The target is thioredoxin from Opitutaceae.

Target sequence: MESTSSLVSHATVADFASVALDASADRLVLVDFWAGWCGPCKAMSPVLDEIASTHPDTVKVVKVDVDSEQKLALDHGIRALPTLLLIKDRAVVKQLVGLQSAAAISEAVAAA

Starting nanobody (VHH), numbered sequentially along the chain: EVQLVESGGGLVQAGGSLRLSCVASGIISGLLGVAWYRQPPGNERDWVATIYSKGTLYADSVKGRFTVSRDNAKNTLYLQMNSLEPEDTATYYCWDMQNFIWGQGTLVTVSS

Structure prediction before any mutation:
Amino acid sequence: MESTSSLVSHATVADFASVALDASADRLVLVDFWAGWCGPCKAMSPVLDEIASTHPDTVKVVKVDVDSEQKLALDHGIRALPTLLLIKDRAVVKQLVGLQSAAAISEAVAAA
Amino acid sequence: EVQLVESGGGLVQAGGSLRLSCVASGIISGLLGVAWYRQPPGNERDWVATIYSKGTLYADSVKGRFTVSRDNAKNTLYLQMNSLEPEDTATYYCWDMQNFIWGQGTLVTVSS
């Protein structure tokens, strides 16, 4: 049985290409830009955990702590938290800004 | 209800200094995730700096000249601007990246 850590990865600037971009050839990658001091970010985390656990073959969640990875957030133009990037075939296909419901994320995933 | 109010703008000669204040009302996590932006006349808002818990990130154009600091007891974020150039002329705004709130702005004019 896989642990929750294998369904949700944490990325740094050093491994982002591997864990998010390369992985997006096989699954839709949801990149969650968050911070530990960000209340709305913490509220969205269990929604993303549920989506990853429910769709393990088609969806991967990658989390980026903007407090630790300030350059990665800057390079992706992240101006608000939380921000969710949907990445497919190494390209950002959708951006959701702010706290999102499970329904909103599921709709974005289905449309991607 | 979070509000941000900027102050301290004015006219200053090139080479001069100015300190801007951004007073927050409402609940902000130690002013973390609050950023300074500026909007030069006739242009888009440009990112200046963002305060994170692990440090402050600055735009290359202001690095070494501008310094962000905070006074959590007063719920105030500061922008110390040194070695000002005419290109620094802009309306300066605070932005709270988790509450999606802009301040009203404070105008800085740098004359040559």
């Amino acid at each position: 049985m896989e642990s929750t850590s294998s369904l949700v990865s944490h990325a740094t600037v050093a491994d982002f290409a591997s864990v998010a971009l390369d992985a997006s050839a096989d699954r839709l990658v949801l990149v969650d830009f968050w911070a530990g001091w960000c209340g709305p970010c913490k509220a969205m985390s269990p929604v993303l955990d549920e989506i990853a656990s429910t769709h393990p073959d088609t969806v991967k969640v990658v989390k980026v702590d903007v407090d630790s990875e300030q350059k990665l957030a800057l390079d992706h133009g992240i101006r608000a938290l939380p921000t969710l990037l949907l990445i497919k075939d190494r390209a950002v296909v959708k951006q959701l800004v702010g706290l999102q419901s499970a329904a909103a994320i599921s709709e974005a995933v289905a449309a991607a | 209800e979070v509000q941000l109010v900027e102050s301290g703008g004015g006219l200053v000669q090139a080479g001069g200094s100015l300190r801007l204040s951004c007073v927050a009302s409402g609940i902000i996590s130690g002013l973390l995730g609050v950023a300074w932006y500026r909007q030069p006349p006739g242009n888009e808002r440009d990112w200046v700096a963002t305060i994170y818990s692990k440090g402050t990130l600055y735009a290359d154009s202001v690095k070494g000249r501008f310094t962000v600091s905070r006074d959590n007891a007063k719920n105030t974020l500061y922008l110390q601007m040194n070695s000002l150039e005419p290109e620094d002329t802009a309306t300066y705004y605070c932005w709270d990246m988790q509450n999606f709130i802009w301040g009203q702005g404070t105008l800085v004019t740098v004359s040559s």

All structures and binding outcomes here come from computational prediction, not from measurement.

## Mutant 1: G33->A

Here G33->A sharply lowers predicted binding. The binder's G33, in CDR1, only grazes target W37, and with alanine in its place the complex cannot be modelled reliably. The edit adds just a methyl group, which suggests that the site has little spare room or needs the backbone freedom of glycine.

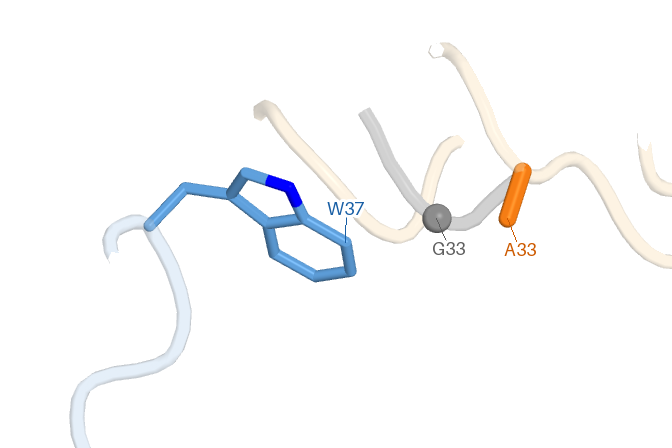
G33->A near target W37, with the old side chain in gray, the new one in orange and target residues in blue. Throughout, dashed lines are the polar contacts of just the one model drawn; some don't hold up in repeat predictions, and the text doesn't count them.

## Mutant 2: L32->Y

L32->Y is expected to improve binding. This CDR1 position rests against target W37 both before and after the edit, so the gain involves no new partner. An aromatic ring plausibly suits the broad, flat indole of tryptophan better than branched leucine does. Y32 is carried forward into the best design so far.

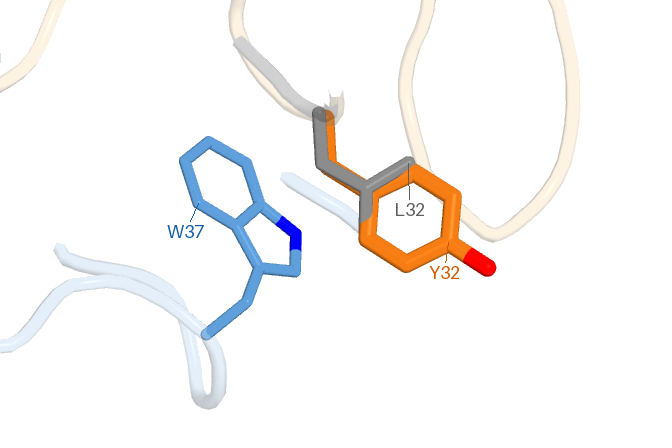
L32->Y beside target W37.

## Mutant 3: G33->N + Y52->I

The mutant G33->N + Y52->I is modelled as a badly compromised binder. Beforehand, the binder's G33 skims target W37, and its Y52, in CDR2, lies against target V66, D67 and Q70. The mutant has no dependable binding geometry. Crowding at position 33 and loss of the ring at 52 could each be responsible, and the pair does not separate them.

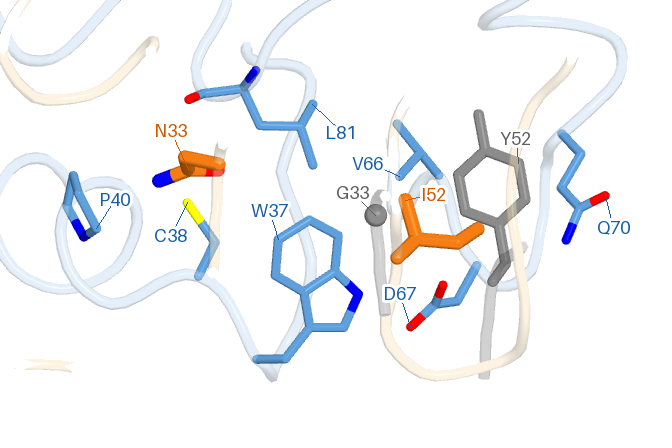
G33->N + Y52->I, with target W37, V66, D67 and Q70 among the residues drawn.

## Mutant 4: Q98->R

The Q98->R form of the binder is predicted to grip the target far less tightly. In CDR3, Q98 sits against target W37 and C38 and hydrogen-bonds to the backbone of target G39. With arginine, the placement of the binder becomes uncertain. A longer, charged side chain may be hard to accommodate on this largely nonpolar patch.

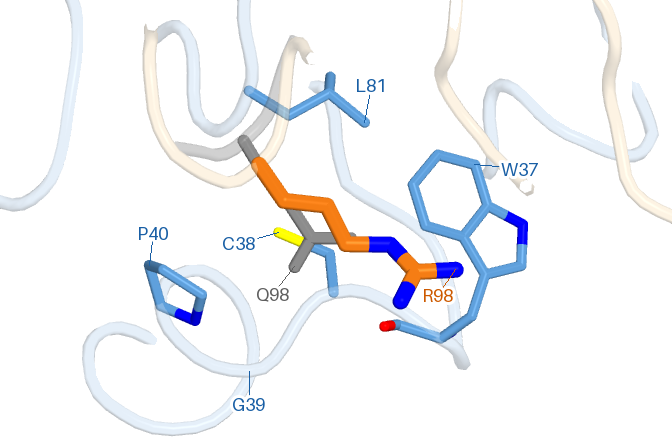
Q98->R laid onto the earlier design's pose, near target W37, C38, G39 and P40.

## Mutant 5: G33->D

For G33->D, predicted affinity is steeply down. The glycine's faint contact with target W37 gives way to a complex that cannot be placed with confidence. Aspartate adds both bulk and a charge that is costly to bury, although the alanine result suggests that having any side chain here is the main problem.

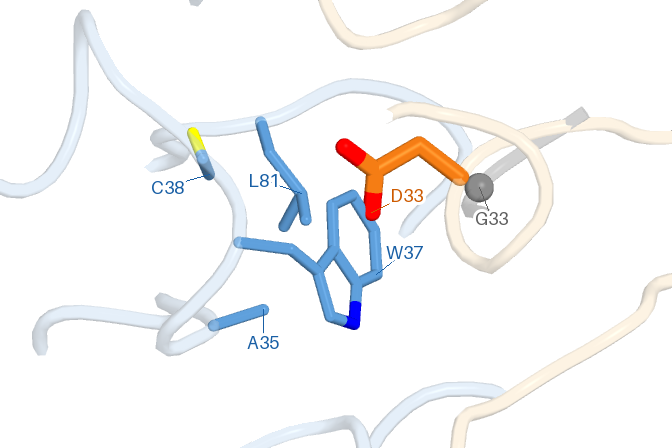
G33->D laid onto the earlier design's pose, near target A35, W37, C38 and L81.

## Mutant 6: G55->A

G55->A brings a large predicted loss of affinity. The binder's G55, in CDR2, has only marginal contact with target Q70, yet the alanine mutant yields no trustworthy complex. That contact does not explain so large an effect. Glycine often permits tight turns, and it may do so here for the loop that faces target D67 and S68.

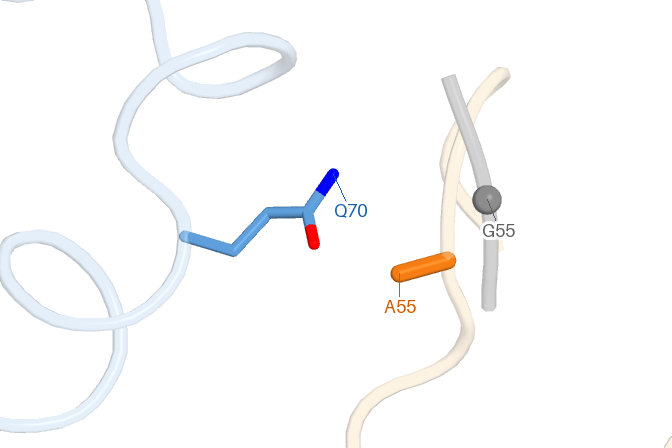
G55->A near target Q70.

## Mutant 7: L57->Y

Here L57->Y greatly reduces computed binding. The binder's L57, in CDR2, leans on Q70 and L74 in a target helix, and the tyrosine mutant finds no convincing way to dock. A longer, rigid ring may not fit against this helix, even though the same exchange is favorable at binder position 32.

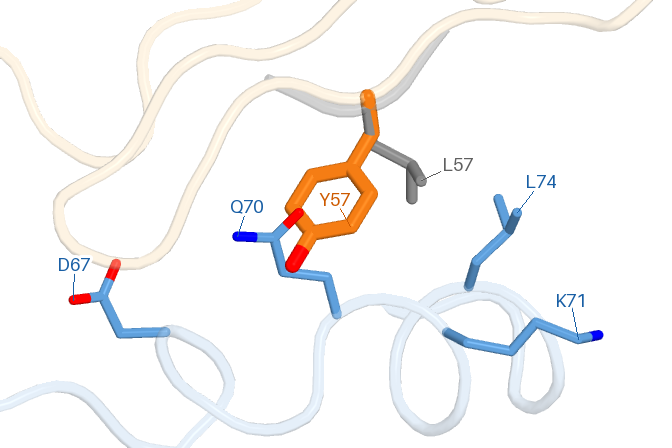
L57->Y laid onto the earlier design's pose, near target D67, Q70, K71 and L74.

## Mutant 8: Q98->Y

Q98->Y is expected to weaken binding severely. It replaces the binder glutamine that touches target W37 and C38 and bonds to the G39 backbone, and no reliable complex results. Tyrosine and arginine differ in chemistry but are both larger than glutamine, so limited space is a reasonable shared explanation.

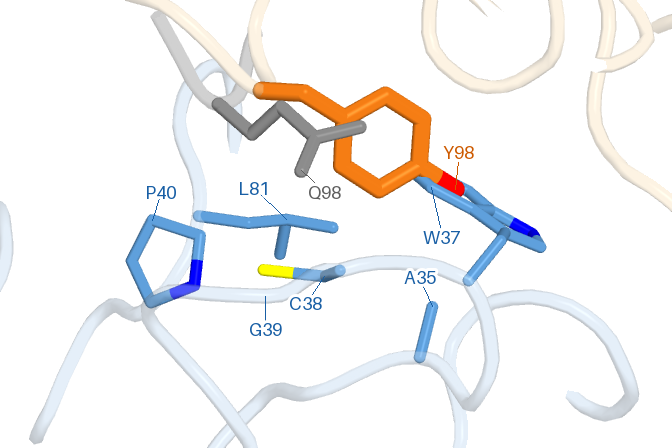
Q98->Y laid onto the earlier design's pose, near target W37, C38, G39 and P40.

## Mutant 9: G55->D

In the model, G55->D behaves as a far poorer binder. As with alanine, replacing this CDR2 glycine at the edge of target Q70 leaves the binding mode unresolved. A similar result for a neutral and an acidic residue points toward loop shape or crowding more than charge.

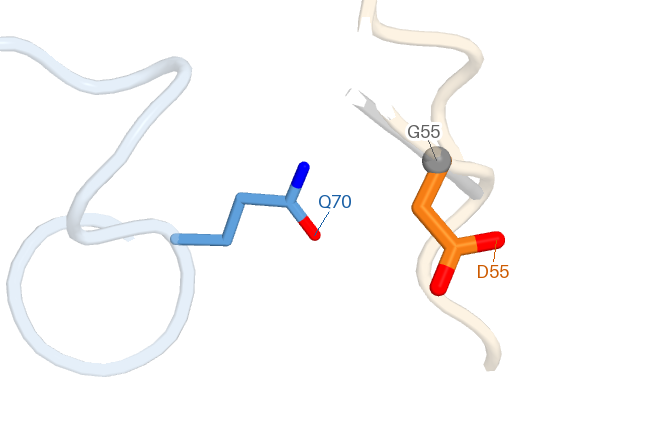
G55->D near target Q70.

## Mutant 10: L57->T

The L57->T form is predicted to grip the target about as tightly as the best design so far. Threonine gives up the leucine's packing against target Q70 and L74, retaining only a light touch on Q70. That packing therefore seems dispensable, and the position appears to tolerate a smaller residue more readily than a larger one. With no clear gain, L57 stays.

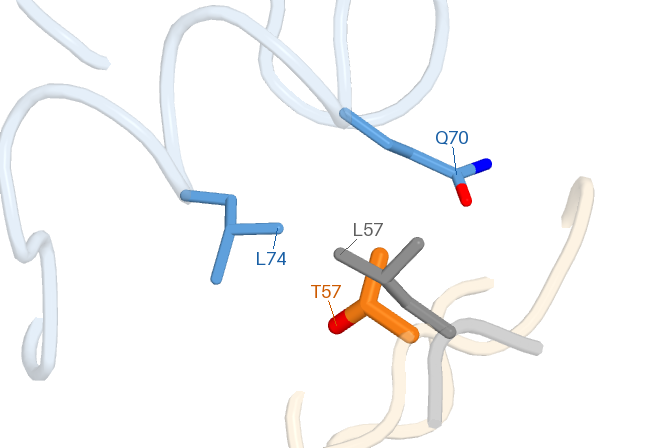
L57->T near target Q70 and L74.

## Mutant 11: M97->E

For M97->E, computed affinity falls sharply. The binder's M97, in CDR3, nestles against target R79, A80 and L81 and forms a backbone-to-backbone hydrogen bond with L81. Glutamate keeps that bond and the contacts with R79 and A80, but loses the packing against L81, while binder Y52 loses contact with target D67. The site probably needs a hydrophobic side chain, and the nearby positive charge of target R79 does not appear to compensate.

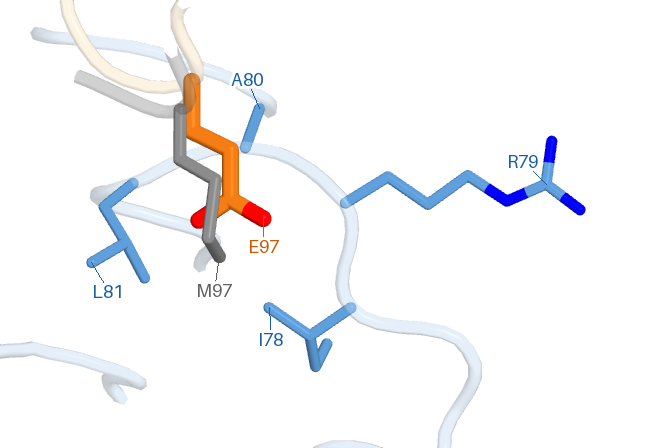
M97->E beside target I78, R79, A80 and L81.

## Mutant 12: Q98->V

Q98->V gives a predicted gain in affinity. Valine cannot make the glutamine's hydrogen bond to the target G39 backbone, but it remains against target W37 and C38 and adds contact with P40. Given the arginine and tyrosine results, a compact nonpolar side chain seems to suit this patch best. V98 joins Y32 in the best design so far.

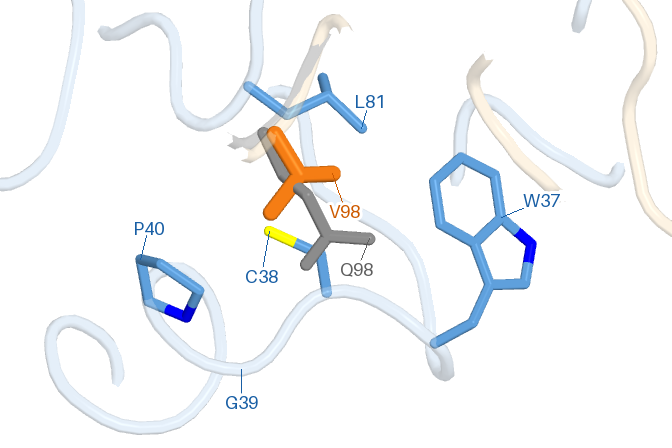
Q98->V beside target W37, C38, G39 and P40.

## Mutant 13: G33->A

Here G33->A, now combined with Y32 and V98, lowers predicted binding by a wide margin. Alanine presses against target W37, which glycine only brushes. However, binder Y52 loses its packing against target W37 and D67, and binder K54 loses a backbone hydrogen bond to D67. The methyl group may wedge CDR2 away from the target, so that the added contact costs more than it provides.

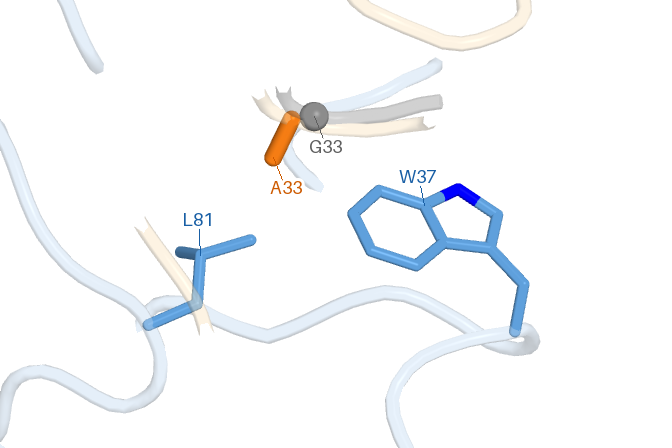
G33->A beside target W37 and L81.

## Mutant 14: I28->T + F100->Q

I28->T + F100->Q is expected to strengthen binding. Binder position 28, in CDR1, has no persistent target contact with either residue. In CDR3, F100 covers target A80, V97 and G98, whereas glutamine reaches only A80, and binder M97 also loses contact with A80. These contacts do not explain the gain. Both edits replace a hydrophobic residue with a polar one, but neither can be credited alone, and both are carried forward.

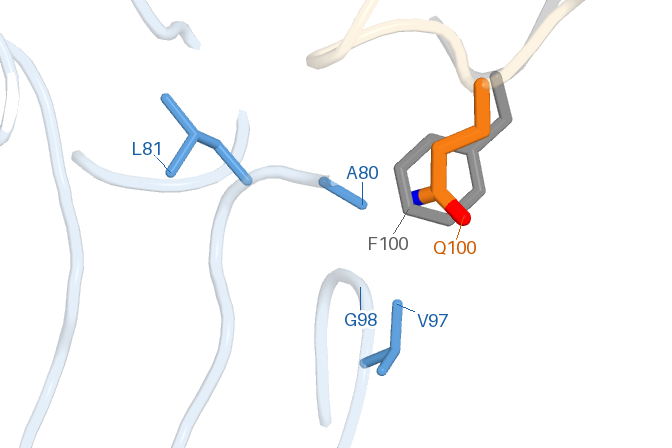
F100->Q near target A80, L81, V97 and G98.

## Mutant 15: Y52->Q

The Y52->Q mutant is modelled as a much weaker binder. The binder's Y52 spans target W37, V66, D67 and Q70. Glutamine keeps W37 but otherwise shifts to target L81, touching it and hydrogen-bonding to its backbone, while binder L57 comes away from target L74. The new bond apparently cannot replace the broad coverage of the aromatic ring.

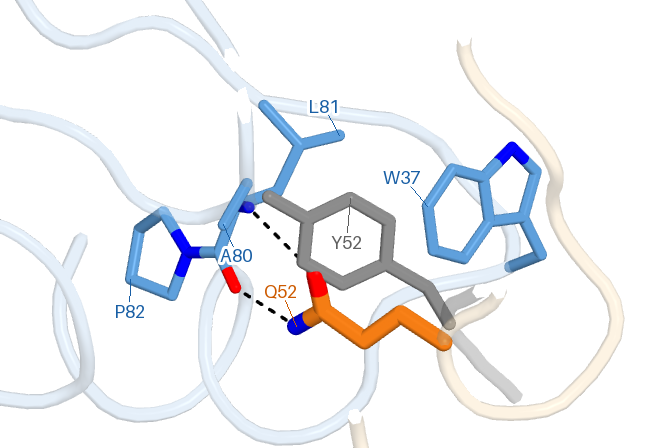
Y52->Q with the old binder laid onto the new pose, near target W37, A80, L81 and P82.

## Mutant 16: Y32->H + Y52->T

The Y32->H + Y52->T form is predicted to hold the target much more loosely. Histidine at binder position 32 still rests against target W37. Threonine at 52 touches and hydrogen-bonds to target Q70, but lacks the tyrosine's contacts with W37, V66 and D67. This shrunken footprint is a plausible cause, in line with Y52->Q, though the histidine may also contribute.

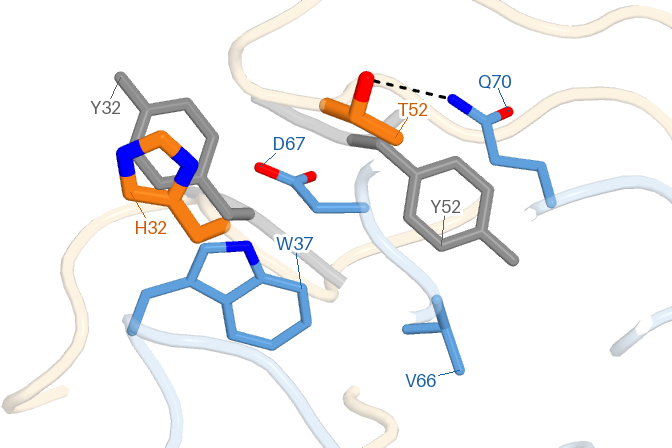
Y32->H + Y52->T near target W37, V66, D67 and Q70.

## Mutant 17: K54->Y

For K54->Y, predicted affinity is far lower. The binder's K54, in CDR2, lies along target D67 and hydrogen-bonds to target S68, whereas the tyrosine mutant has no well-defined docking position. A flexible, positively charged lysine probably suits this acidic, polar loop better than a bulky neutral ring.

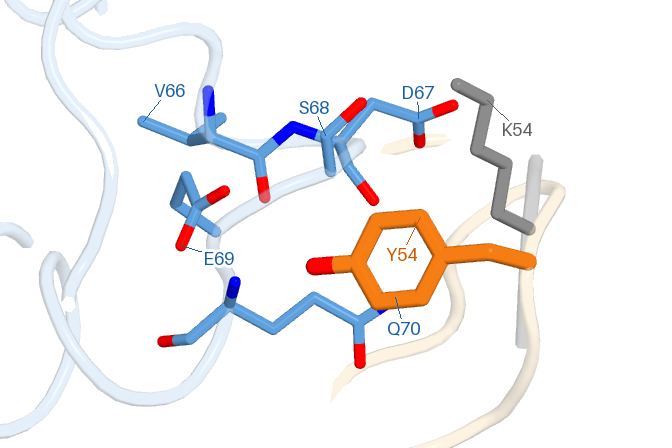
K54->Y laid onto the earlier design's pose, near target D67, S68, E69 and Q70.

## Mutant 18: S53->D

S53->D leads to a heavy loss of computed affinity. In CDR2, S53 hydrogen-bonds to target D67 through both its backbone and its side chain, and with aspartate no credible complex emerges. The edit removes a hydroxyl donor and would put a negative charge beside another, so repulsion is a likely cause.

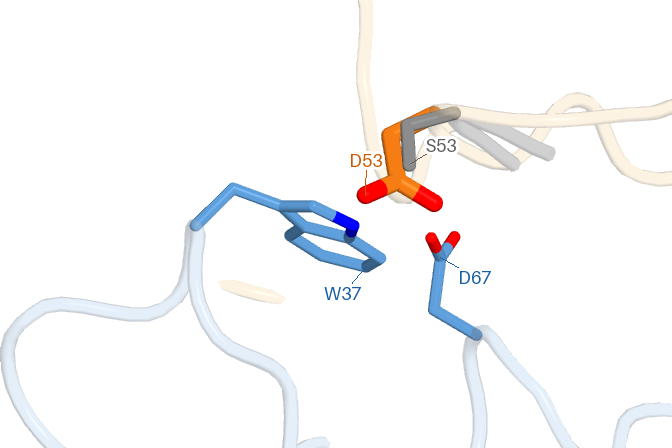
S53->D laid onto the earlier design's pose, near target W37 and D67.

## Mutant 19: Y52->L + Q100->N

Here Y52->L + Q100->N strongly reduces predicted binding. Leucine at binder position 52 retains target W37, V66 and Q70 but not D67, and the shorter asparagine at 100 loses target A80 with no steady replacement.

The rest of the interface also shifts. At target R79, binder W47 and W95 gain packing, while binder Y37 loses contact and W95 loses its hydrogen bond to the R79 backbone. Binder K54 gains a backbone hydrogen bond to target Q70, and binder L57 leaves target L74. The result fits a need for tyrosine at 52, but cannot be assigned to either edit alone.

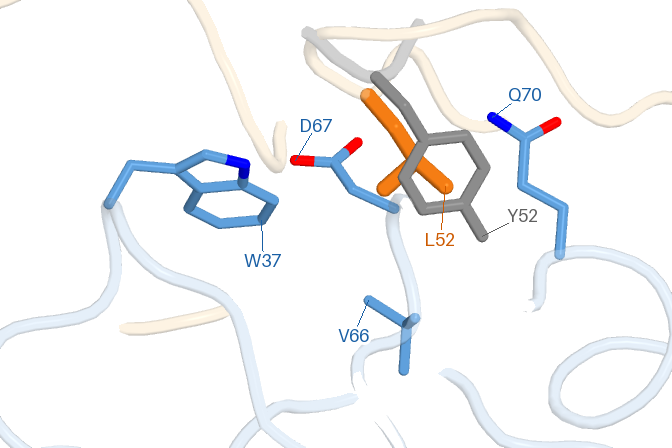
Y52->L near target W37, V66, D67 and Q70.

## The final design

The best design overall is mutant 14, which carries I28->T + L32->Y + Q98->V + F100->Q relative to the start. It is predicted to bind far better than the starting nanobody, and its interface is modelled with confidence.

Final sequence: EVQLVESGGGLVQAGGSLRLSCVASGITSGLYGVAWYRQPPGNERDWVATIYSKGTLYADSVKGRFTVSRDNAKNTLYLQMNSLEPEDTATYYCWDMVNQIWGQGTLVTVSS

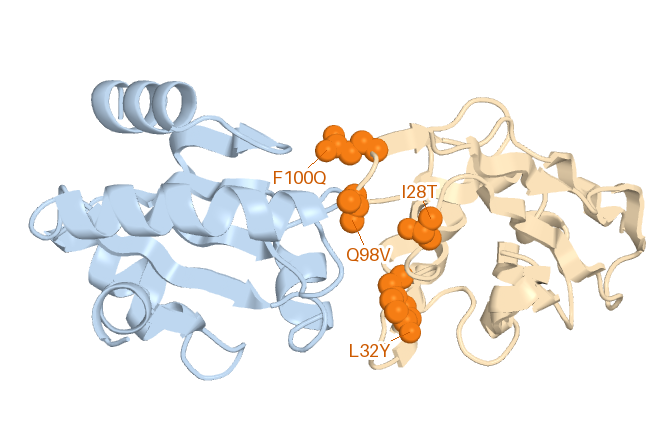
The whole final complex, with the target in pale blue, the binder in pale orange and the side chains that differ from the start as orange spheres.

## What the target wants from a binder

The predictions favor a binder that surrounds target W37 with aromatic and compact nonpolar side chains. Tyrosine suits binder position 32, and valine suits position 98, where it also reaches target C38 and P40. The tyrosine at 52 links W37 to target V66, D67 and Q70, and every mutant lacking it fares much worse, though only Y52->Q tests it alone.

Around target D67 and S68, the models favor a small hydrogen-bond donor, S53, and a flexible cation, K54. Along target R79 to L81, they favor hydrophobic M97, which also pairs backbones with L81. Binder W95 and framework Y37 engage target R79, and framework W47 meets target L74, but these positions are not varied. Binder position 57 tolerates threonine, and the aromatic contact from position 100 to target V97 and G98 appears unnecessary, at least alongside T28.

The predictions argue against replacing the binder's glycines at 33 and 55, against acidic residues at 53 and 97, and against tyrosine at 54, 57 or 98 and arginine at 98. Overall, they favor side chains that fit the available space and preserve the CDR2 contacts over those that simply add a contact or a hydrogen bond.